# Substitutions in a minibinder against cyclic pyranopterin monophosphate synthase

The target is cyclic pyranopterin monophosphate synthase from Staphylococcus aureus.

Target sequence: MTEFTHINQQGHAKMVDVSDKQITKRTAVAHSSITVNKTIFKQISNNTNTKGNVLNTAQIAGIMAAKNTSTIIPMCHPLPLTGIDVHFSWDETNAPLYTLNIQTTVSTTGKTGVEMEALTAASATALTIYDMTKAVDKGMIIGETYLESKSGGKSGDFQRQSNQ

Starting binder: GELEAAVRRIEALMQRHGIELYLPDGERRDMIRVLAEVYLAKGMTDDEAVEFIRDVGADTRSYAERRAAAQ

Here is the predicted structure of the unmutated complex.
Amino acid sequence: MTEFTHINQQGHAKMVDVSDKQITKRTAVAHSSITVNKTIFKQISNNTNTKGNVLNTAQIAGIMAAKNTSTIIPMCHPLPLTGIDVHFSWDETNAPLYTLNIQTTVSTTGKTGVEMEALTAASATALTIYDMTKAVDKGMIIGETYLESKSGGKSGDFQRQSNQ
Amino acid sequence: GELEAAVRRIEALMQRHGIELYLPDGERRDMIRVLAEVYLAKGMTDDEAVEFIRDVGADTRSYAERRAAAQ
Repeated sequence: MTEFTHINQQGHAKMVDVSDKQITKRTAVAHSSITVNKTIFKQISNNTNTKGNVLNTAQIAGIMAAKNTSTIIPMCHPLPLTGIDVHFSWDETNAPLYTLNIQTTVSTTGKTGVEMEALTAASATALTIYDMTKAVDKGMIIGETYLESKSGGKSGDFQRQSNQ
Repeated sequence: GELEAAVRRIEALMQRHGIELYLPDGERRDMIRVLAEVYLAKGMTDDEAVEFIRDVGADTRSYAERRAAAQ
């Protein structure tokens, strides 16, 4: 669907005409994390949490959040997403604290990037892990949520530099 | 019980619509159970559930491909 925005005669550049944007494959990758104690680490790793499989439920929450971003972020429009991927990895280097890294990848074919969908998915995934494990530790900290990369837009690609 | 009936419903929808979860058997069973719990908790219609299960199926395929490529 093409949406046209006319230049306001009084303001000239009030709105941008989106008809100039090309339909392309657009991808965004976002990051979040949650740091847990050893008890929660074992519950997640061994799938022994009484509320169910933590990572599967968090993955589903991320997918739901990506699909529903326009209902959460007022200025986002609904987008037909072609891919939603939620990937987990553990950082065990700071035992007895364990950080579960969350990477979300969202794709669409269209005129609008999916940065907000990826960010919202990463956030909801982290929140779901917190929700399912908070009976053990209400003091868990969800880490920084940020855009890792994006591609496919006319404004160019973005790739966050890792600070190893 | 209600969860077991929902599990059977999710399995039936997957079979009817040709949806695969690209997971080892134990992980597949766990995911189907979570899908059933969400289906019940959200009061999904079957059409809504099928769309959602397809998204999860595609995600499991992408994950399996990434694991294979990372080695």

All structures and binding effects here come from computation rather than measurement.

## Trial 1: E37Q and D59M

Binder Glu37 (helix 2) and Asp59 (helix 3) have no reliable contacts, since the starting design cannot be confidently placed. Do E37Q and D59M improve binding?

Result: Yes, predicted binding rises greatly, and this becomes the working design. Met59 rests against target Gln59, Ile63, Asp85 and Val86, while Gln37 makes no consistent contact. Removing a negative charge near target Asp85 plausibly helps, though neither substitution is tested alone.

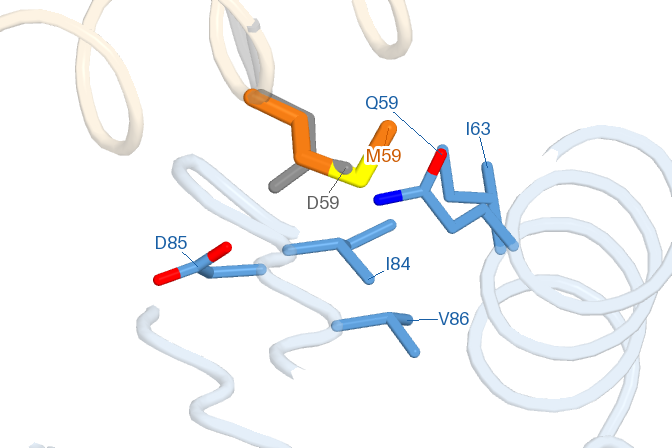
D59M, with the old side chain gray, the new one orange, and target Gln59, Ile63, Asp85 and Val86 blue. Dashes in these pictures mark polar contacts in a single prediction; the text counts only contacts that most of the models share.

## Trial 2: A5R and M31F

Binder Ala5 (helix 1) has no steady partner, while Met31 (helix 2) touches target Asn56 and Ile60. Are A5R and M31F harmful or helpful?

Result: Very harmful, by prediction, so both are dropped. No reliable binding arrangement remains. The rigid ring may fit poorly, but Arg5 could also be responsible.

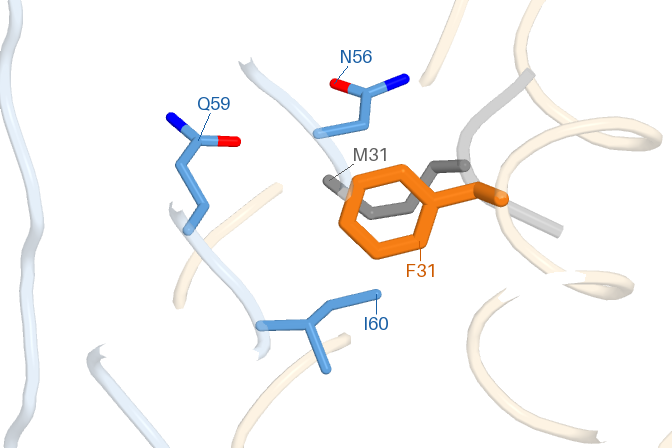
M31F with target Asn56, Gln59 and Ile60.

## Trial 3: D55F and V56I

In binder helix 3, Asp55 forms a salt bridge with target Lys67, and Val56 touches target Ile63. What do D55F and V56I do to affinity?

Result: They reduce predicted affinity and are not kept. Ile56 retains its contact, and Phe55 spreads over target Ile63, Lys67 and Leu81 through Ile84. This may not repay losing the salt bridge and binder Asp30's hydrogen bond to target Asn53.

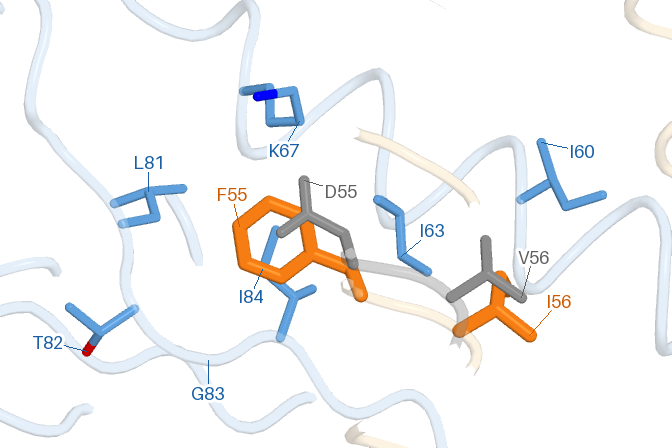
D55F and V56I with target Ile63, Lys67 and Leu81 through Ile84.

## Trial 4: M59D and R66L

Binder Met59 lies against target Gln59, Ile63, Asp85 and Val86, and Arg66 (helix 3) pairs with target Asp85 and touches His87. Do M59D and R66L strengthen or weaken the complex?

Result: They greatly weaken the modelled complex and are discarded. Placement becomes uncertain, perhaps because the pair removes packing and a salt bridge while bringing like charges together.

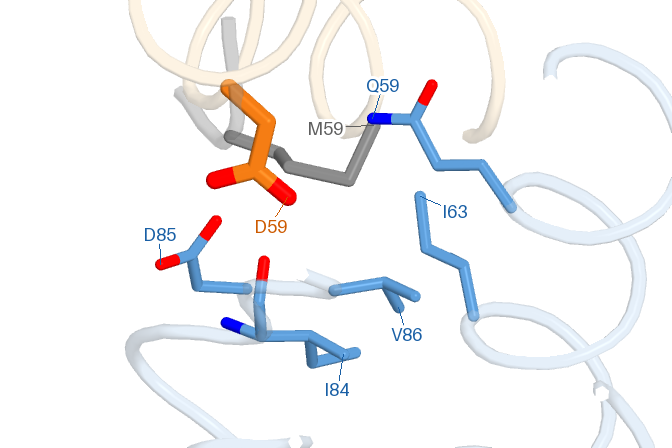
M59D with target Gln59, Ile63, Asp85 and Val86.

## Trial 5: E27V and M31H

Binder Glu27 (helix 2) grazes target Asn56, and Met31 meets target Asn56 and Ile60. Do E27V and M31H improve or spoil binding?

Result: They are predicted to spoil it badly, and the working design stands. No dependable pose remains to show which substitution is responsible.

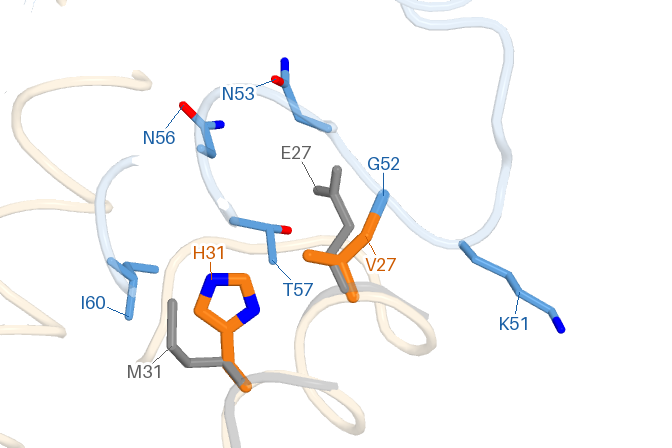
M31H and E27V with target Asn53, Asn56 and Ile60, the old binder overlaid on the new pose.

## Trial 6: M31Q

M31Q puts a polar amide where binder Met31 meets target Asn56 and Ile60. Is this a worse binder than the working design?

Result: Yes, it is expected to bind worse, so Met31 stays. Gln31 hydrogen-bonds to target Asn56, but binder positions 31, 34 and 52 lose touch with target Ile60. In this setting, that loss may outweigh binder Val38's new contact there.

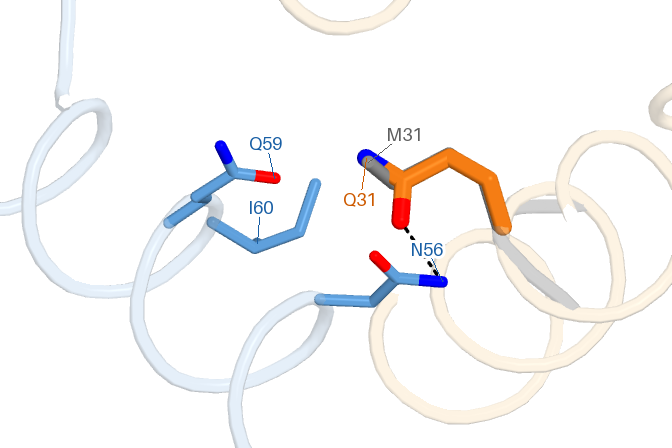
M31Q with target Asn56, Gln59 and Ile60.

## Trial 7: K42F

Binder Lys42 (helix 2) leans on target Met64. Does K42F make binding better?

Result: No, computed binding is far worse, so Lys42 stays. The binder has no convincing placement, possibly because a rigid ring cannot mimic lysine's slender chain and water-friendly tip.

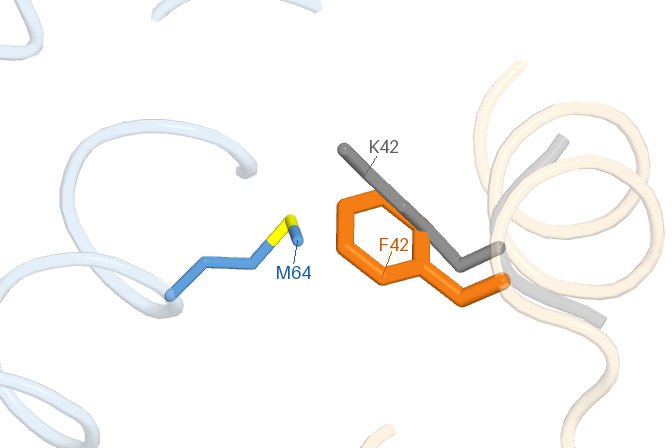
K42F with target Met64.

## Trial 8: E27T and K42R

Binder Glu27 brushes target Asn56, and Lys42 contacts target Met64. Are E27T and K42R harmful or helpful?

Result: Very harmful in the prediction, and neither is kept. The pose is again uncertain. Positive charge alone may not suffice at position 42, though the change at 27 clouds that inference.

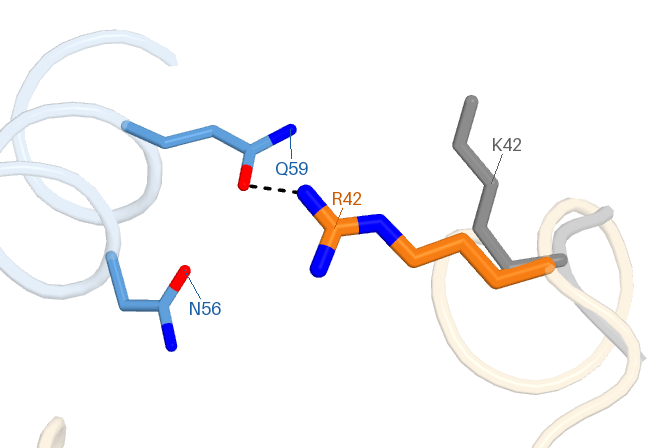
K42R with target Asn56 and Gln59, the old binder overlaid on the new pose.

## Trial 9: F52D

Binder Phe52 (helix 3) sits against target Ile60, Ile63, Met64 and Lys67. What does F52D do to affinity?

Result: It sharply reduces predicted affinity and is rejected. No trustworthy pose emerges, probably because burying a charge against this largely nonpolar patch is costly.

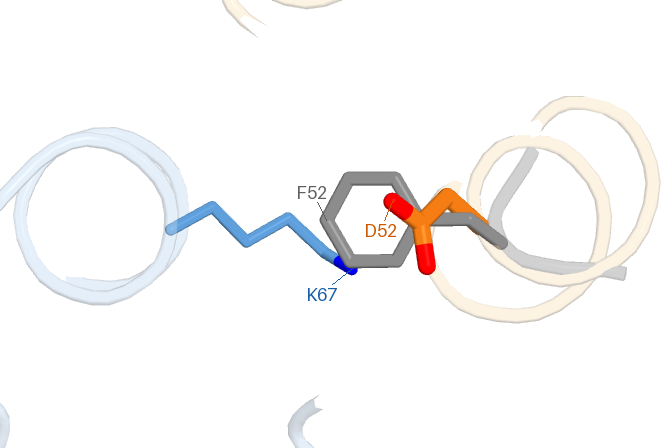
F52D with target Lys67, the old binder overlaid on the new pose.

## Trial 10: F52L

F52L puts leucine where binder Phe52 meets target Ile60, Ile63, Met64 and Lys67. Does it strengthen or weaken the complex?

Result: It greatly strengthens the modelled complex and joins the working design. Leu52 keeps target Ile60, Ile63 and Met64, while binder Val38 gains target Ile60 and Asp55 gains target Ile63. A smaller nonpolar side chain may let its neighbours settle closer.

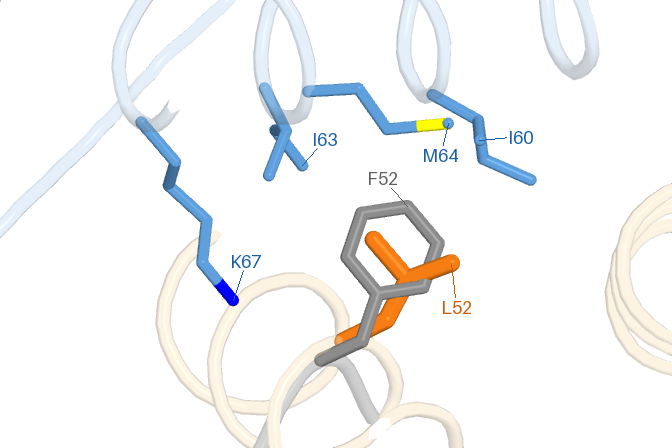
F52L with target Ile60, Ile63, Met64 and Lys67.

## Trial 11: M31N and V34S

In binder helix 2, Met31 and Val34 both touch target Asn56 and Ile60, and Val34 also reaches target Thr57. Do M31N and V34S improve or spoil binding?

Result: They improve predicted binding, and both carry forward. The new residues only skim the target, but binder Gln37 gains a hydrogen bond to the backbone of target Lys51. Shrinking both side chains may let the helix sit more favorably.

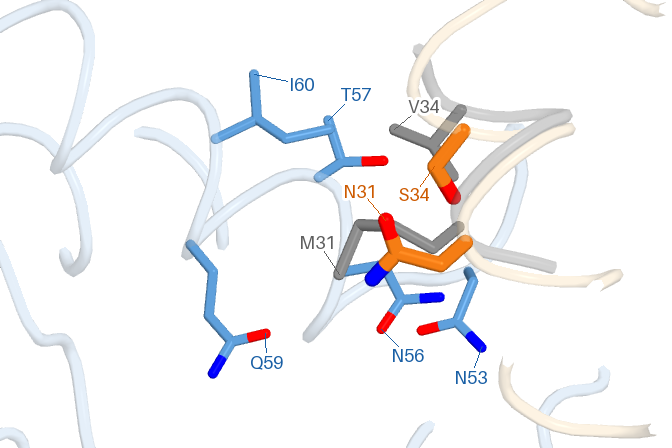
V34S and M31N with target Asn53, Asn56, Thr57 and Ile60.

## Trial 12: S62V and Y63Q

In binder helix 3, Ser62 hydrogen-bonds to target Asp85, and Tyr63 grazes target His87. Is the binder worse after S62V and Y63Q?

Result: No, it is predicted to bind slightly better, and both are kept. Val62 has no steady partner, but Gln63 hydrogen-bonds to target Asp85 and the backbone of Val86, which may just outweigh serine's lost bond.

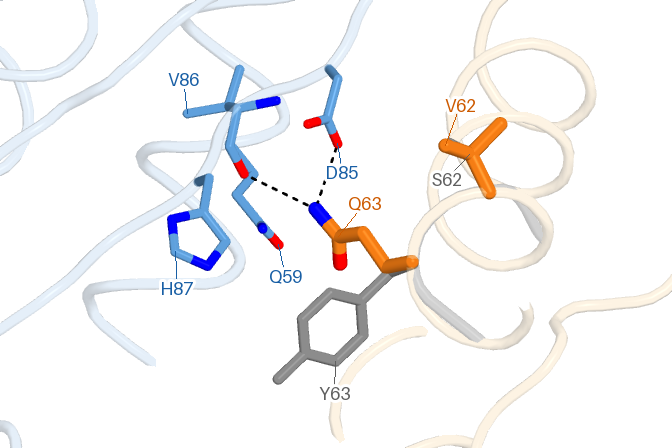
Y63Q and S62V with target Asp85, Val86 and His87.

## Trial 13: L52W and D55W

Binder Leu52 now touches target Ile60, while Asp55 touches target Ile63 and pairs with Lys67. Do L52W and D55W make binding better?

Result: No, computed binding is far worse, and both are dropped. Both rings meet target Ile63 and Lys67, with Trp52 also reaching Met64 and Trp55 reaching Leu81 through Ile84. Losing the salt bridge and binder Gln63's bond to the target backbone may cost more than this packing adds.

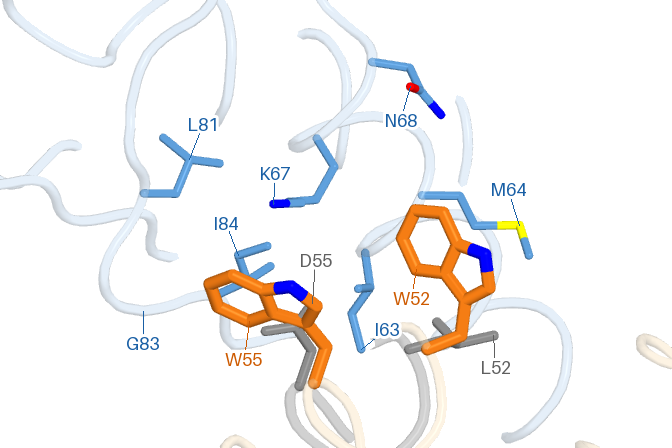
D55W and L52W with target Ile63, Met64, Lys67, Leu81 and Ile84.

## Trial 14: S34Y and D55L

Binder Ser34 skims target Asn53, Asn56, Thr57 and Ile60, and Asp55 meets target Ile63 and Lys67. Are S34Y and D55L harmful or helpful?

Result: Very harmful, by prediction, so the working design stands. Tyr34 contacts target Thr57 and Ile60, and Leu55 extends to target Leu81 and Ile84. Polar losses are a likely cause: the salt bridge goes, as do hydrogen bonds to target Asn47 and Lys51.

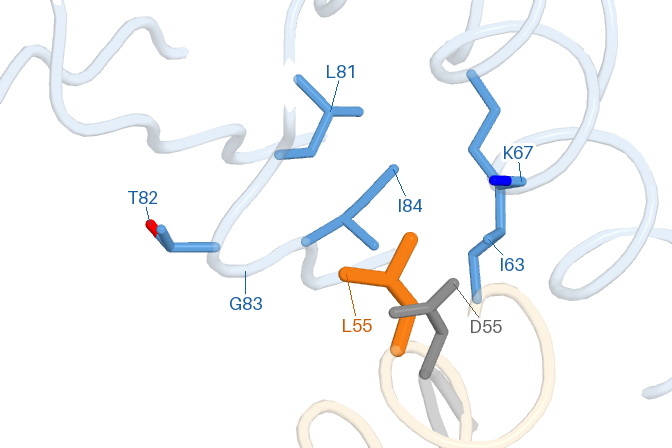
D55L with target Ile63, Lys67, Leu81 and Ile84.

## Trial 15: M59N and Q63Y

Binder Met59 nestles among target Gln59, Ile63, Asp85 and Val86, and binder Gln63 hydrogen-bonds to the last two. What do M59N and Q63Y do to affinity?

Result: They greatly reduce predicted affinity and are discarded. Tyr63 makes no lasting contact. Asn59 hydrogen-bonds to target Gln59, Asp85 and the backbone of Ile84, but these bonds compete with water and may not replace methionine's packing.

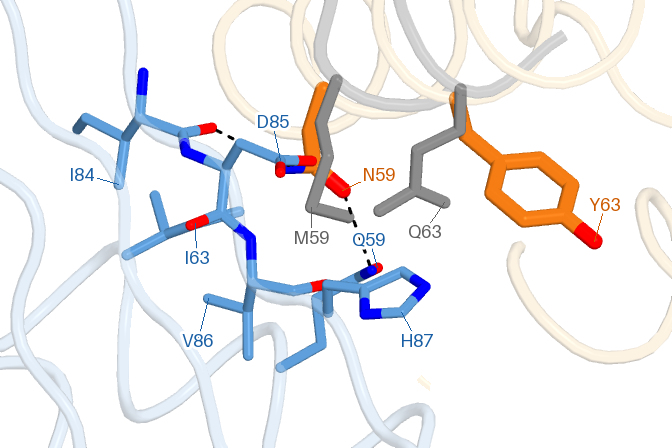
M59N and Q63Y with target Gln59, Ile84, Asp85 and Val86.

## Trial 16: N31M and S34T

Binder Asn31 and Ser34 lightly touch the surface around target Asn56. Do N31M and S34T strengthen or weaken the complex?

Result: Neither, as predicted binding stays about the same, and they are not adopted. Both new residues press against target Asn56, and Thr34 also against target Thr57 and Ile60. Lost hydrogen bonds to target Asn47 and Lys51 may cancel that gain.

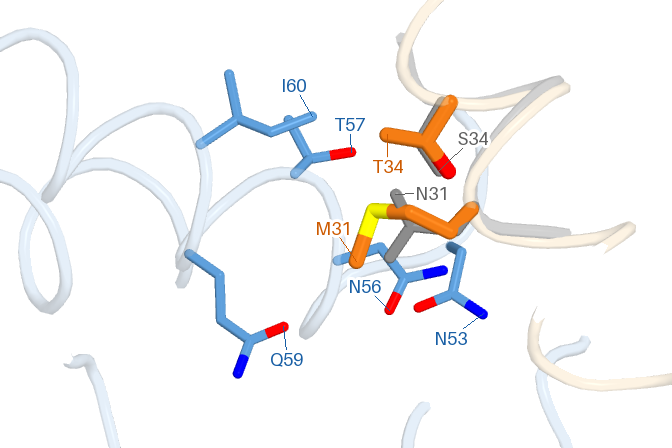
S34T and N31M with target Asn56, Thr57 and Ile60.

## Trial 17: D55Y and Q63E

Binder Asp55 pairs with target Lys67, and Gln63 bonds to target Asp85 and Val86. Do D55Y and Q63E improve or spoil binding?

Result: They are predicted to worsen it and are left out. Tyr55 hydrogen-bonds to the backbone of target Leu81, and Glu63 to target His87. However, the salt bridge is gone and Glu63 sits near the like charge of target Asp85, either of which could explain the decline.

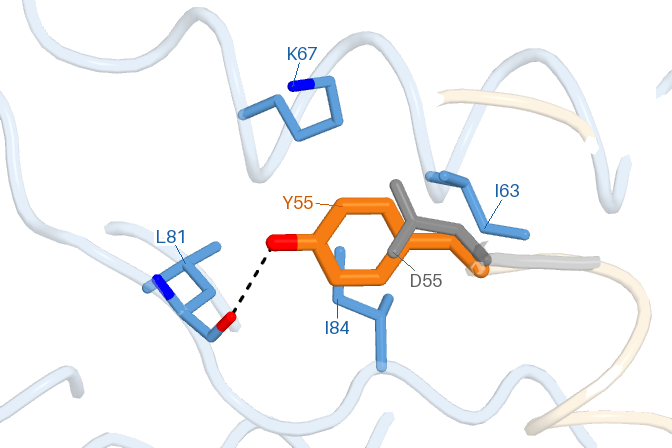
D55Y with target Ile63, Lys67, Leu81 and Ile84.

## The final design

The best design is that of trial 12, predicted to bind far better than the start. It carries M31N, V34S, E37Q, F52L, D59M, S62V and Y63Q.

Final binder: GELEAAVRRIEALMQRHGIELYLPDGERRDNIRSLAQVYLAKGMTDDEAVELIRDVGAMTRVQAERRAAAQ

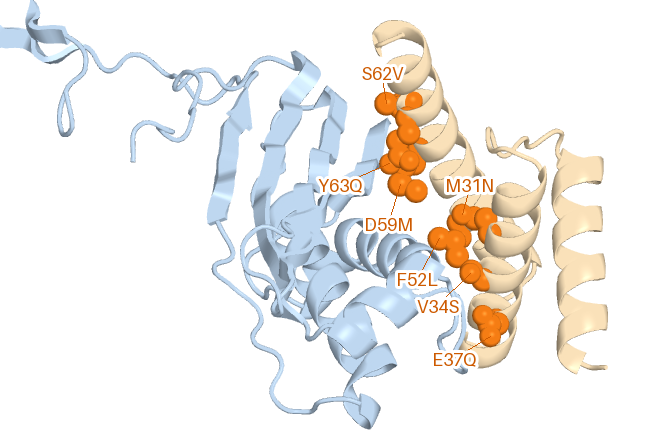
The final complex, with the target pale blue, the binder pale orange and side chains that differ from the start as orange spheres.

## What this target wants from a binder

The predictions favor moderately sized nonpolar side chains against target Ile60, Ile63 and Met64, supplied by binder Leu35, Val38, Leu52 and Met59, with Lys42 alongside. Position 52 gives the cleanest evidence: leucine far outperforms phenylalanine, which far outperforms aspartate.

Around this core, they favor matched polar groups. Binder Asp55 and Arg66 form salt bridges with target Lys67 and Asp85, respectively. Binder Asp30 hydrogen-bonds to target Asn47, Gln37 to target Lys51, and Gln63 to target Asp85 and Val86. Small polar residues work together at binder positions 31 and 34, though methionine with threonine does about as well.

The predictions argue against phenylalanine at binder position 42 and, from paired substitutions only, against aspartate or asparagine at 59, bulky uncharged residues at 55 and negative charge at 63. Extra contact seldom appears to pay when it displaces a salt bridge or hydrogen bonds.